# Designing a nanobody against a Synechocystis DUF952 protein

The target is a DUF952 domain-containing protein from Synechocystis: MAIIFHIAEVPQWALAQQRGQYEADSLAEVGFIHGATASQLPKVAHTFYAGRDGLLLLEIDSERLTSQVRWEAPVHPQTIEDINHLNQEVFPHIYGAVNLGAVVSVRPLQWQQEGFNIR

The starting nanobody, numbered sequentially rather than by an antibody scheme: DVQLVESGGGSVQAGGSLRLSCAASGKTSSIIVMGWFRQAPGKEREGVAAGTTTGVATYYADSVKGRFTVSLDNAENTVYLQMNSLKPEDTALYYCAASKTPDGLGGNEKAYRYWGQGTQVTVSS

Predicted complex (target, then binder):
């Protein structure tokens, strides 16, 4: 149902056009592709990518994905008490390649002044 | 294709300080998080601290907040862990790790593909 956003590097997206599907490096490395909701996106972009160029914003219709989406917290609990008190933000993880038919928009993600041009 | 080398471990008395360093080399351009993990004898490895390569955000385990500080030197591709007010409970093998996914900031070791060999920290009472 929900729209999922993913920040991709230009060369990886170019490779996806040749392959017929998108496979971020993380898919081979840790088994999933990290996404974000519209409300999560500005913080993710700023926190991890501030000042970088060569980025694209992929808008993904999760209802068109052939791969499973799981909503998971990034923090690994360290104790039973941590587990019981977890009130952590969850993010969409795509467990597999992104079929191109699920990508409804591709836009440049450009750093301007102190932020990305996300609307 | 990413290599991580830790240094700075050693033995100190409780209340003392140590600074760990981790130099990254190889194909480092896509790394967006670097972090520190530790494993005490007989325990599972746990996340200690992490920082984004942008310098915007950090993560600390509750057990080390206020005592440990993670920082990065992007010119040297090096991450540091300043450990102050050390306790015997901090005795462990400390690992540097690097991640290409935002999930690394949460201290989740499954988000980290690249690992150093570890450096021993021993805190005597």
């Amino acid at each position: 149902m929900a729209i999922i956003f993913h920040i991709a590097e230009v060369p990886q997206w170019a490779l996806a056009q040749q392959r017929g599907q998108y496979e971020a490096d993380s898919l081979a490395e840790v088994g999933f592709i990290h996404g974000a909701t519209a409300s999560q996106l500005p913080k993710v972009a700023h926190t991890f990518y501030a000042g970088r160029d060569g980025l694209l914003l992929l808008e993904i219709d999760s209802e068109r994905l052939t791969s499973q989406v799981r909503w998971e917290a990034p923090v690994h609990p360290q104790t039973i008490e941590d587990i019981n008190h977890l009130n952590q933000e969850v993010f969409p993880h795509i467990y597999g390649a992104v079929n191109l038919g699920a990508v409804v928009s591709v836009r440049p993600l450009q750093w301007q002044q102190e932020g990305f041009n996300i609307r | 294709d990413v290599q991580l080398v830790e240094s700075g471990g050693g033995s100190v008395q409780a209340g003392g300080s140590l600074r760990l360093s981790c130099a990254a080399s190889g194909k480092t351009s896509s790394i967006i998080v670097m972090g520190w993990f530790r494993q005490a004898p007989g325990k599972e490895r746990e996340g200690v601290a992490a920082g984004t390569t942008t310098g915007v955000a950090t993560y600390y385990a509750d057990s080390v907040k206020g005592r440990f500080t993670v920082s990065l030197d992007n010119a040297e591709n090096t991450v540091y862990l300043q450990m102050n007010s050390l306790k015997p409970e901090d005795t462990a093998l400390y690992y540097c790790a690097a991640s290409k996914t935002p999930d690394g900031l949460g201290g989740n070791e499954k988000a980290y593909r690249y690992w150093g060999q570890g450096t021993q920290v021993t805190v005597s009472s």

All structures and binding outcomes here are computed predictions, and none has been measured.

1. Q: The binder's Pro102, in CDR3, rests against target His34 and Phe48, while Ala57 in CDR2 only grazes target Thr47. What would you expect from A57D+P102G? A: Expect much weaker binding. Asp57 stays at the fringe, and Gly102 makes a backbone hydrogen bond to target His76. The binder shifts, and its Val33 and Leu105 both come off Phe48. Losing proline's bulk and rigidity is a plausible cause, though the two changes are not tested separately. The starting design remains the incumbent.

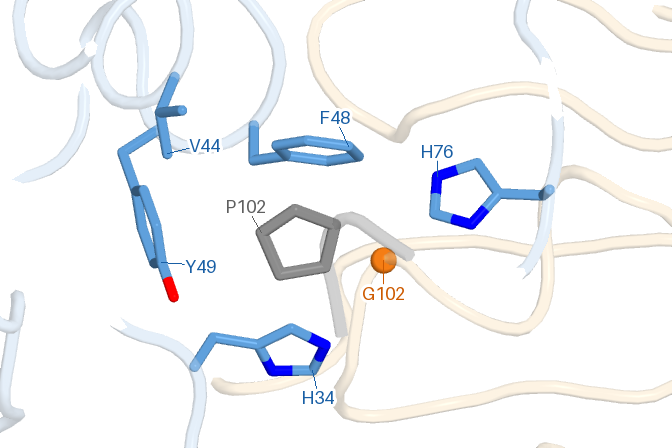
P102G, with the old side chain in gray, the new residue in orange, and target residues including His34, Phe48 and His76 in blue. Here and below, any dashes link polar atoms that lie close in one sampled model; some don't hold up in repeat predictions, and the text doesn't count them.

2. Q: The binder's Val56, in CDR2, lies against target His46 and Thr47, and Tyr112 in CDR3 brushes target Val30. Does V56L+Y112W show enhanced affinity over the incumbent? A: No, predicted affinity is diminished. Leu56 keeps the same neighbors, but Trp112 finds no lasting partner. The binder's Ser29 gains a backbone hydrogen bond to target Arg52, while its Lys100 loses a salt bridge to target Asp25. That may be a poor trade, but the contacts do not show which change is responsible.

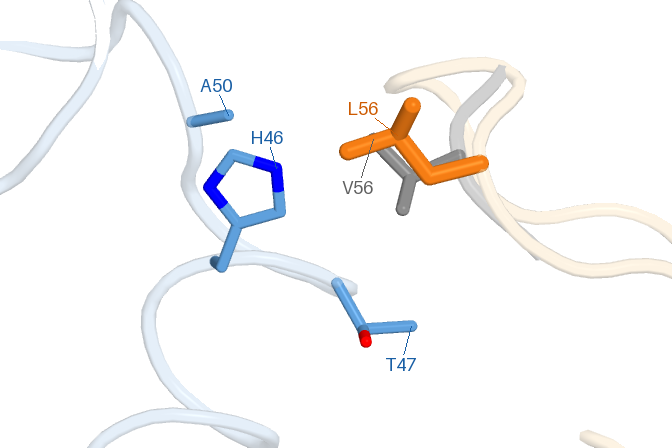
V56L beside target His46, Thr47 and Ala50.

3. Q: In the binder's CDR3, Lys100 forms salt bridges with target Asp25 and Glu29, and Pro102 meets target His34 and Phe48. How does binding shift, if at all, with K100A+P102G? A: It is predicted to shift sharply downward. The mutant cannot be placed reliably on the target. Alanine offers the acidic residues no polar side chain and glycine cannot fill proline's space, so the loop probably loses neighboring footholds at once.

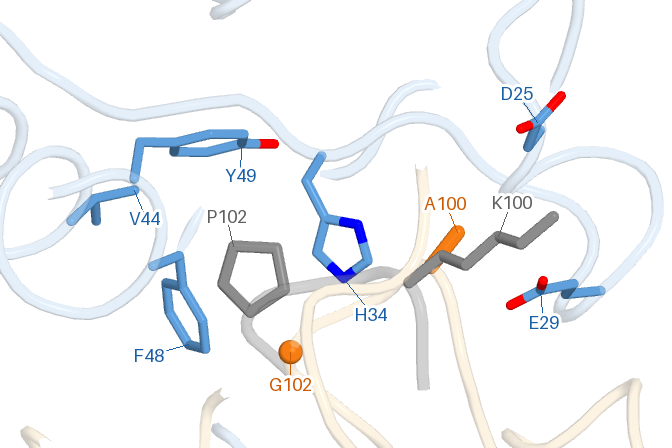
K100A+P102G with target Asp25, Glu29, His34 and Phe48.

4. Q: Further along CDR3, Asn108 leans on target His76 and Tyr112 lightly touches target Val30. What would you expect from N108Q+Y112V? A: Expect weaker binding. The longer Gln108 contacts target Val75 and His76 and hydrogen-bonds to the Val75 backbone, while Val112 makes no consistent contact. These contacts do not explain the decline. Both mutants replacing Tyr112 have fared worse, so it might support the loop's shape, but neither isolates it.

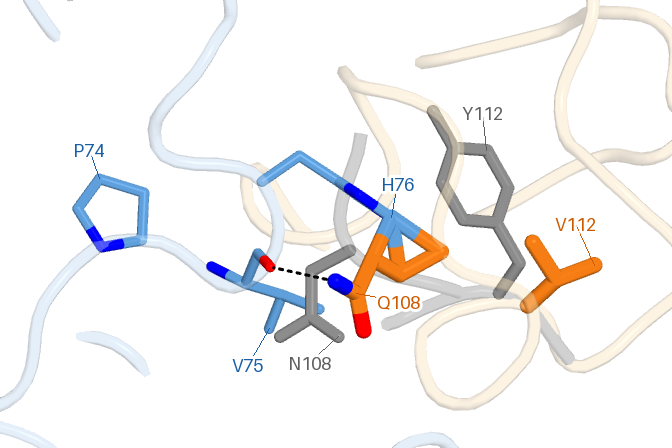
N108Q+Y112V with target Pro74, Val75 and His76.

5. Q: The binder's Asp103, in CDR3, sits against target Phe32 and hydrogen-bonds to target His34 and His93, while Ser30 in CDR1 skims target Glu9. Does S30T+D103Y improve on the incumbent's affinity? A: No, modelled affinity is greatly diminished. Thr30 remains peripheral. Tyr103 lies among target Val30, Phe32, Pro74 and Val75, without the histidine hydrogen bonds. The ring is probably too large to put a polar group where aspartate does, and its nonpolar contacts seem a poor substitute.

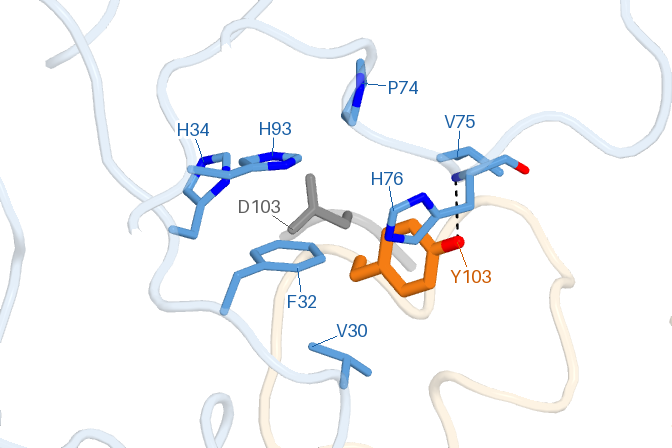
D103Y among target Val30, Phe32, His34, Pro74, Val75 and His93.

6. Q: In CDR3, Thr101 lies just within reach of target Val30, Phe32 and His34, and Leu105 presses on target Phe48. Which way, if any, does binding move with T101G+L105Y? A: The prediction moves downward. Tyr105 still meets Phe48 and Gly101 faintly touches His34, but the binder repositions, bringing its Ala111 against target His76. A more flexible backbone, a bulkier side chain at Phe48, or both may disturb the loop's fit.

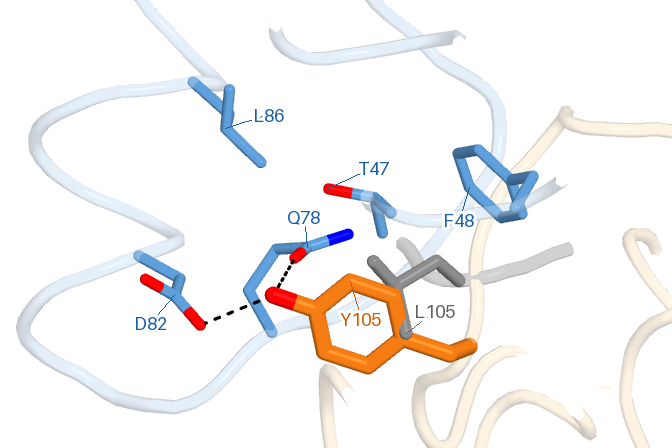
L105Y with target Thr47, Phe48, Gln78, Asp82 and Leu86.

7. Q: The binder's Thr52, in CDR2, contacts target Thr47 and Phe48, and its Leu105 touches the same phenylalanine. What would you expect from T52S+L105R? A: Expect far weaker binding. No dependable bound arrangement emerges. Serine removes a methyl group and arginine replaces a hydrocarbon side chain with a long, charged one, so together they may strip away the nonpolar surface that surrounds Phe48.

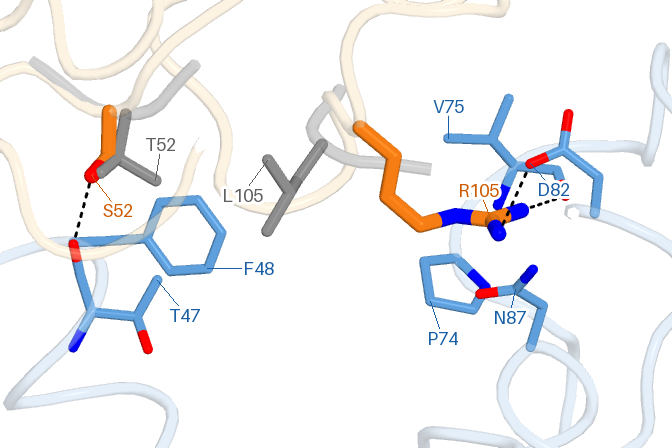
T52S+L105R with target Thr47, Phe48, Val75 and Asp82.

8. Q: The binder's Tyr59, in CDR2, grazes target Gln78, and its Asp103 hydrogen-bonds to target His34 and His93. Does Y59N+D103I show enhanced affinity? A: No, computed affinity falls steeply. The mutant's position on the target is too uncertain for contacts to be read. Isoleucine's side chain cannot hydrogen-bond, so the result fits a preference for a small polar residue at 103, although losing Tyr59 could also matter.

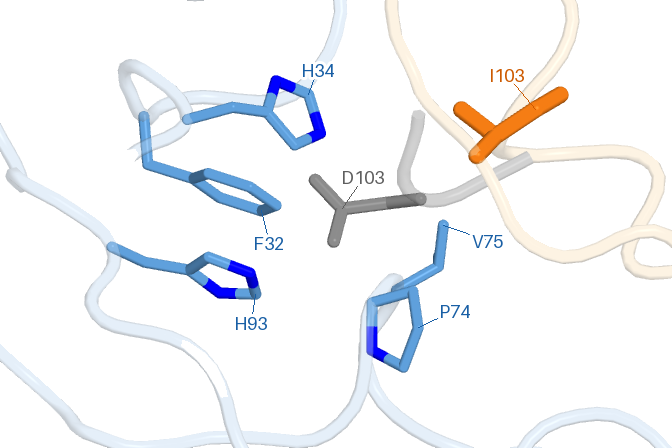
D103I with target Phe32, His34 and His93.

9. Q: In CDR3, Thr101 makes only glancing contact with target Val30, Phe32 and His34, as does Gly106 with target Pro74, Val75 and His76. How does binding shift, if at all, with T101M+G106P? A: Predicted binding shifts downward. Met101 settles against target Ser26 and Val30, and Pro106 against His76. The binder moves, and its Leu105 leaves target Phe48 for Gln78. Methionine's bulk or proline's restricted backbone may reshape the loop, gaining contacts at the expense of a more useful one.

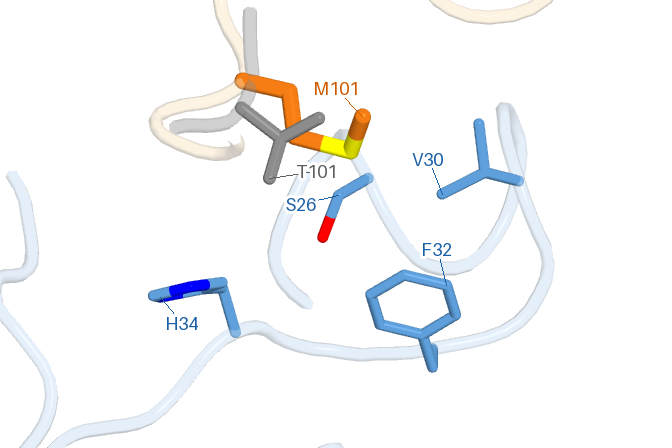
T101M beside target Ser26, Val30, Phe32 and His34.

10. Q: The binder's Ile32, in CDR1, nestles against target Phe48 and Tyr49, and Tyr114 in CDR3 hydrogen-bonds to target Glu29. What would you expect from I32E+Y114W? A: Expect much weaker binding. The prediction yields no trustworthy complex. Glutamate would put a charge where a hydrophobic side chain covers aromatic rings, and tryptophan lacks tyrosine's hydroxyl, so either change could be costly.

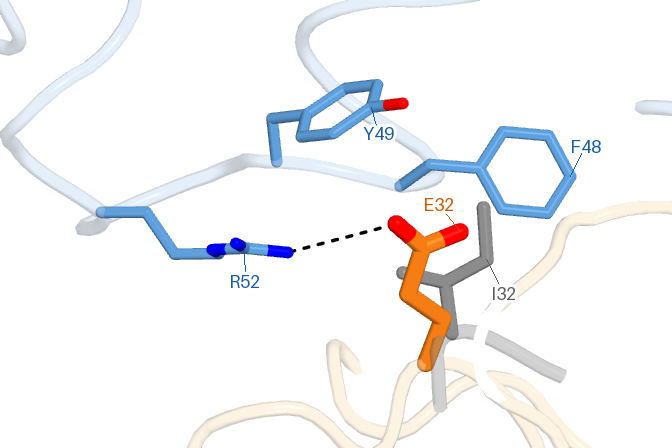
I32E with target Phe48, Tyr49 and Arg52.

11. Q: The incumbent is still the starting design, with Val56 against target His46 and Thr47 and Pro102 against target His34 and Phe48. Does V56I+P102E show enhanced affinity? A: Yes, predicted affinity is enhanced, and both changes carry forward. Ile56 keeps valine's partners. Glu102 keeps proline's and adds a hydrogen bond to His34, while the binder's Lys100 and Thr101 gain contacts around target Asp25 and Ser26. Glutamate's methylene groups probably supply the surface that glycine lacks, with a polar tip as a bonus, though Ile56 may share the credit.

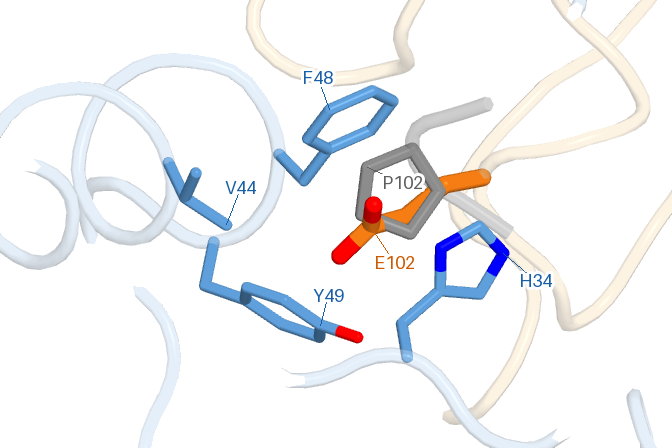
P102E with target His34, Val44, Phe48 and Tyr49.

12. Q: The new incumbent's Glu102 touches target Phe48 and hydrogen-bonds to target His34, while Thr58 in CDR2 brushes target Ile80. How does binding respond to T58R+E102D? A: It is predicted to drop a long way. No reliable binding mode is found. Aspartate has glutamate's charge but is a methylene shorter, suggesting that reach matters at 102 and charge alone is not enough. The large Arg58 is another possible cause.

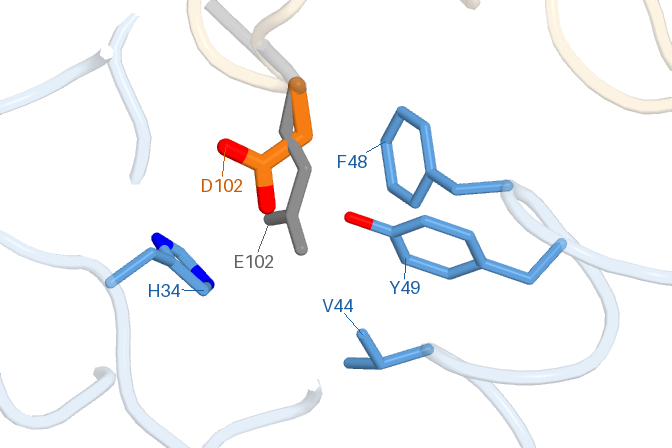
E102D with target His34, Val44, Phe48 and Tyr49.

13. Q: The binder's Thr101 now lies against target Asp25 and Ser26, and its Asp103 touches target Val30 and hydrogen-bonds to target His34. What would you expect from T101N+D103S? A: Expect stronger binding, and this mutant becomes the incumbent. Asn101 contacts Ser26 and His34 and hydrogen-bonds to target Glu29. Ser103 preserves the Val30 contact and the His34 hydrogen bond. The binder's Glu102 switches its hydrogen bond from His34 to target Tyr49, and its Arg113 loses a salt bridge to Asp25. Position 103 apparently needs no charge if a compact side chain can bond to His34, and the gain may come from the rearranged network as a whole.

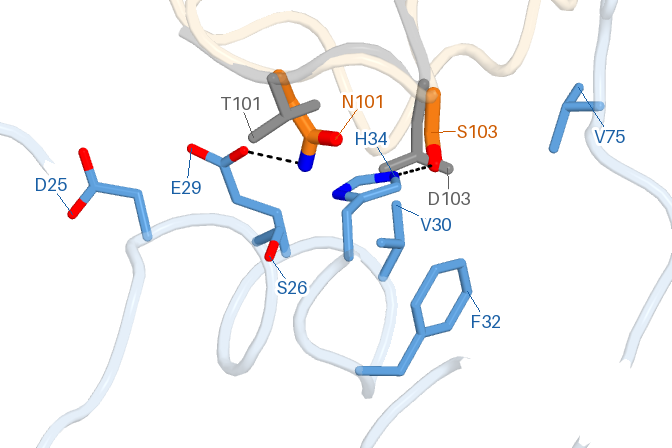
T101N+D103S with target Asp25, Ser26, Glu29, Val30 and His34.

14. Q: The incumbent's Thr52 rests on target Phe48, and Ala111 in CDR3 just reaches target Glu29 and Val30. Does T52L+A111P raise affinity? A: No, predicted affinity is much diminished. Leu52 contacts target Thr47 and Phe48, and Pro111 meets Val30. Despite some gains elsewhere, the binder's Val33 and Leu105 lose Phe48, and its Ser30 loses a hydrogen bond to target Glu9. The larger leucine may crowd its neighbors off the ring, though proline could also distort CDR3.

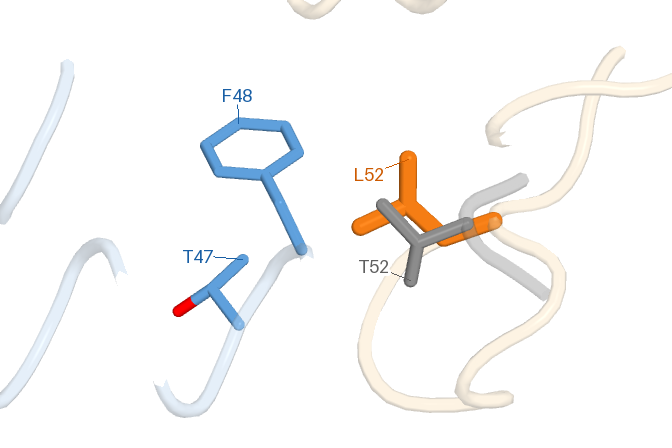
T52L beside target Thr47 and Phe48.

15. Q: The incumbent's Lys100 forms a salt bridge with target Asp25, and its Asn108 now only skims target Val30. How does binding shift, if at all, with K100N+N108P? A: Predicted binding shifts upward, and both changes are kept. Asn100 hydrogen-bonds to Asp25, while Pro108 makes slight contact with target Val75. The binder's Arg113 regains its salt bridge to Asp25, and its Lys110 comes against Val30. The shorter asparagine may let arginine share the aspartate, and proline may steady the loop, but their contributions cannot be separated.

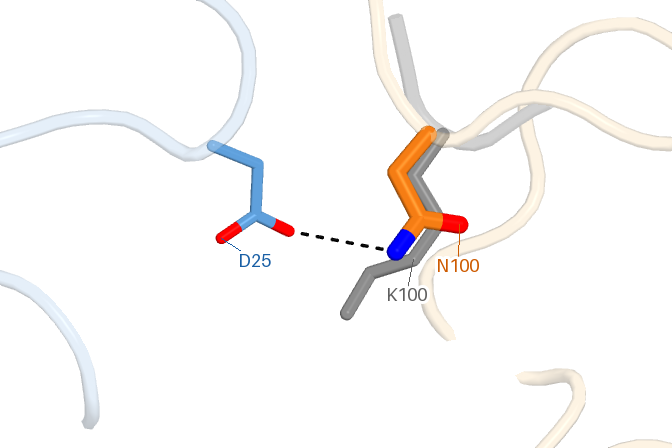
K100N beside target Asp25.

16. Q: The binder's Ile32 sits against target Phe48 and Tyr49, while its Asn101 touches target Ser26 and His34 and hydrogen-bonds to target Glu29. What would you expect from I32Y+N101D? A: Expect weaker binding, so the incumbent stays. Tyr32 hydrogen-bonds to target Glu9 and contacts target Tyr49 and Arg52, but both it and neighboring Val33 are off Phe48. Asp101 bonds to the Ser26 backbone while placing its negative charge near Glu29. Charge repulsion and poorer coverage of Phe48 are both plausible costs.

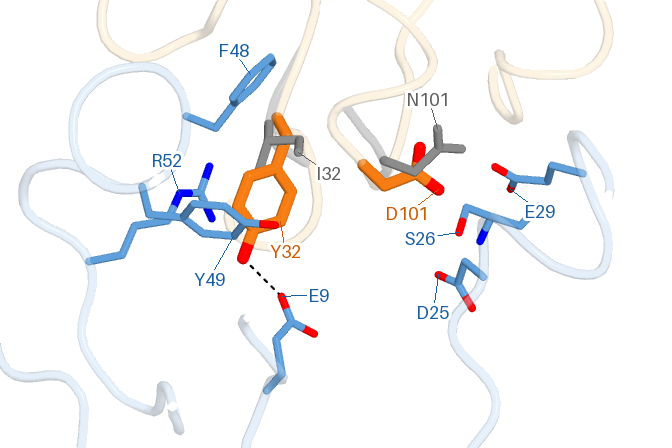
I32Y+N101D with target Glu9, Ser26, Glu29, Phe48, Tyr49 and Arg52.

The best design overall is mutant 15, which carries V56I+K100N+T101N+P102E+D103S+N108P and is predicted to bind far better than the starting nanobody.

Its sequence is: DVQLVESGGGSVQAGGSLRLSCAASGKTSSIIVMGWFRQAPGKEREGVAAGTTTGIATYYADSVKGRFTVSLDNAENTVYLQMNSLKPEDTALYYCAASNNESGLGGPEKAYRYWGQGTQVTVSS

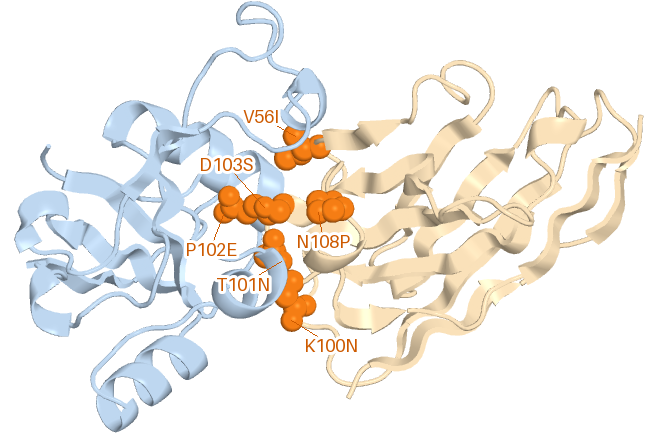
The whole final complex, with the target in pale blue, the binder in pale orange, and side chains that differ from the start as orange spheres.

What does this target want from a binder? The predictions favor a snug, mostly nonpolar cradle for target Phe48, built from the binder's Ile32, Val33, Thr52, Thr54 and Leu105 and the stem of Glu102. Those threonines also hydrogen-bond to the backbone of target Thr47, and the branched, hydrophobic Ile56 lies against target His46 and Thr47.

In CDR3, they favor polar side chains of well-matched length. The binder's Asn100 and Arg113 engage target Asp25, and its neutral Asn101 bonds to target Glu29. The longer Glu102 spans target His34, Phe48 and Tyr49, while the small Ser103 bonds to His34.

The predictions disfavor mutants with glycine or aspartate at binder position 102, bulky residues at 103, a negative charge at 101, or altered size or charge at 32, 52 and 105. Because the changes come in pairs, each preference is an inference. One pattern recurs, however: every mutant seen to pull binder residues off target Phe48 is predicted to bind less well, whatever it gains elsewhere.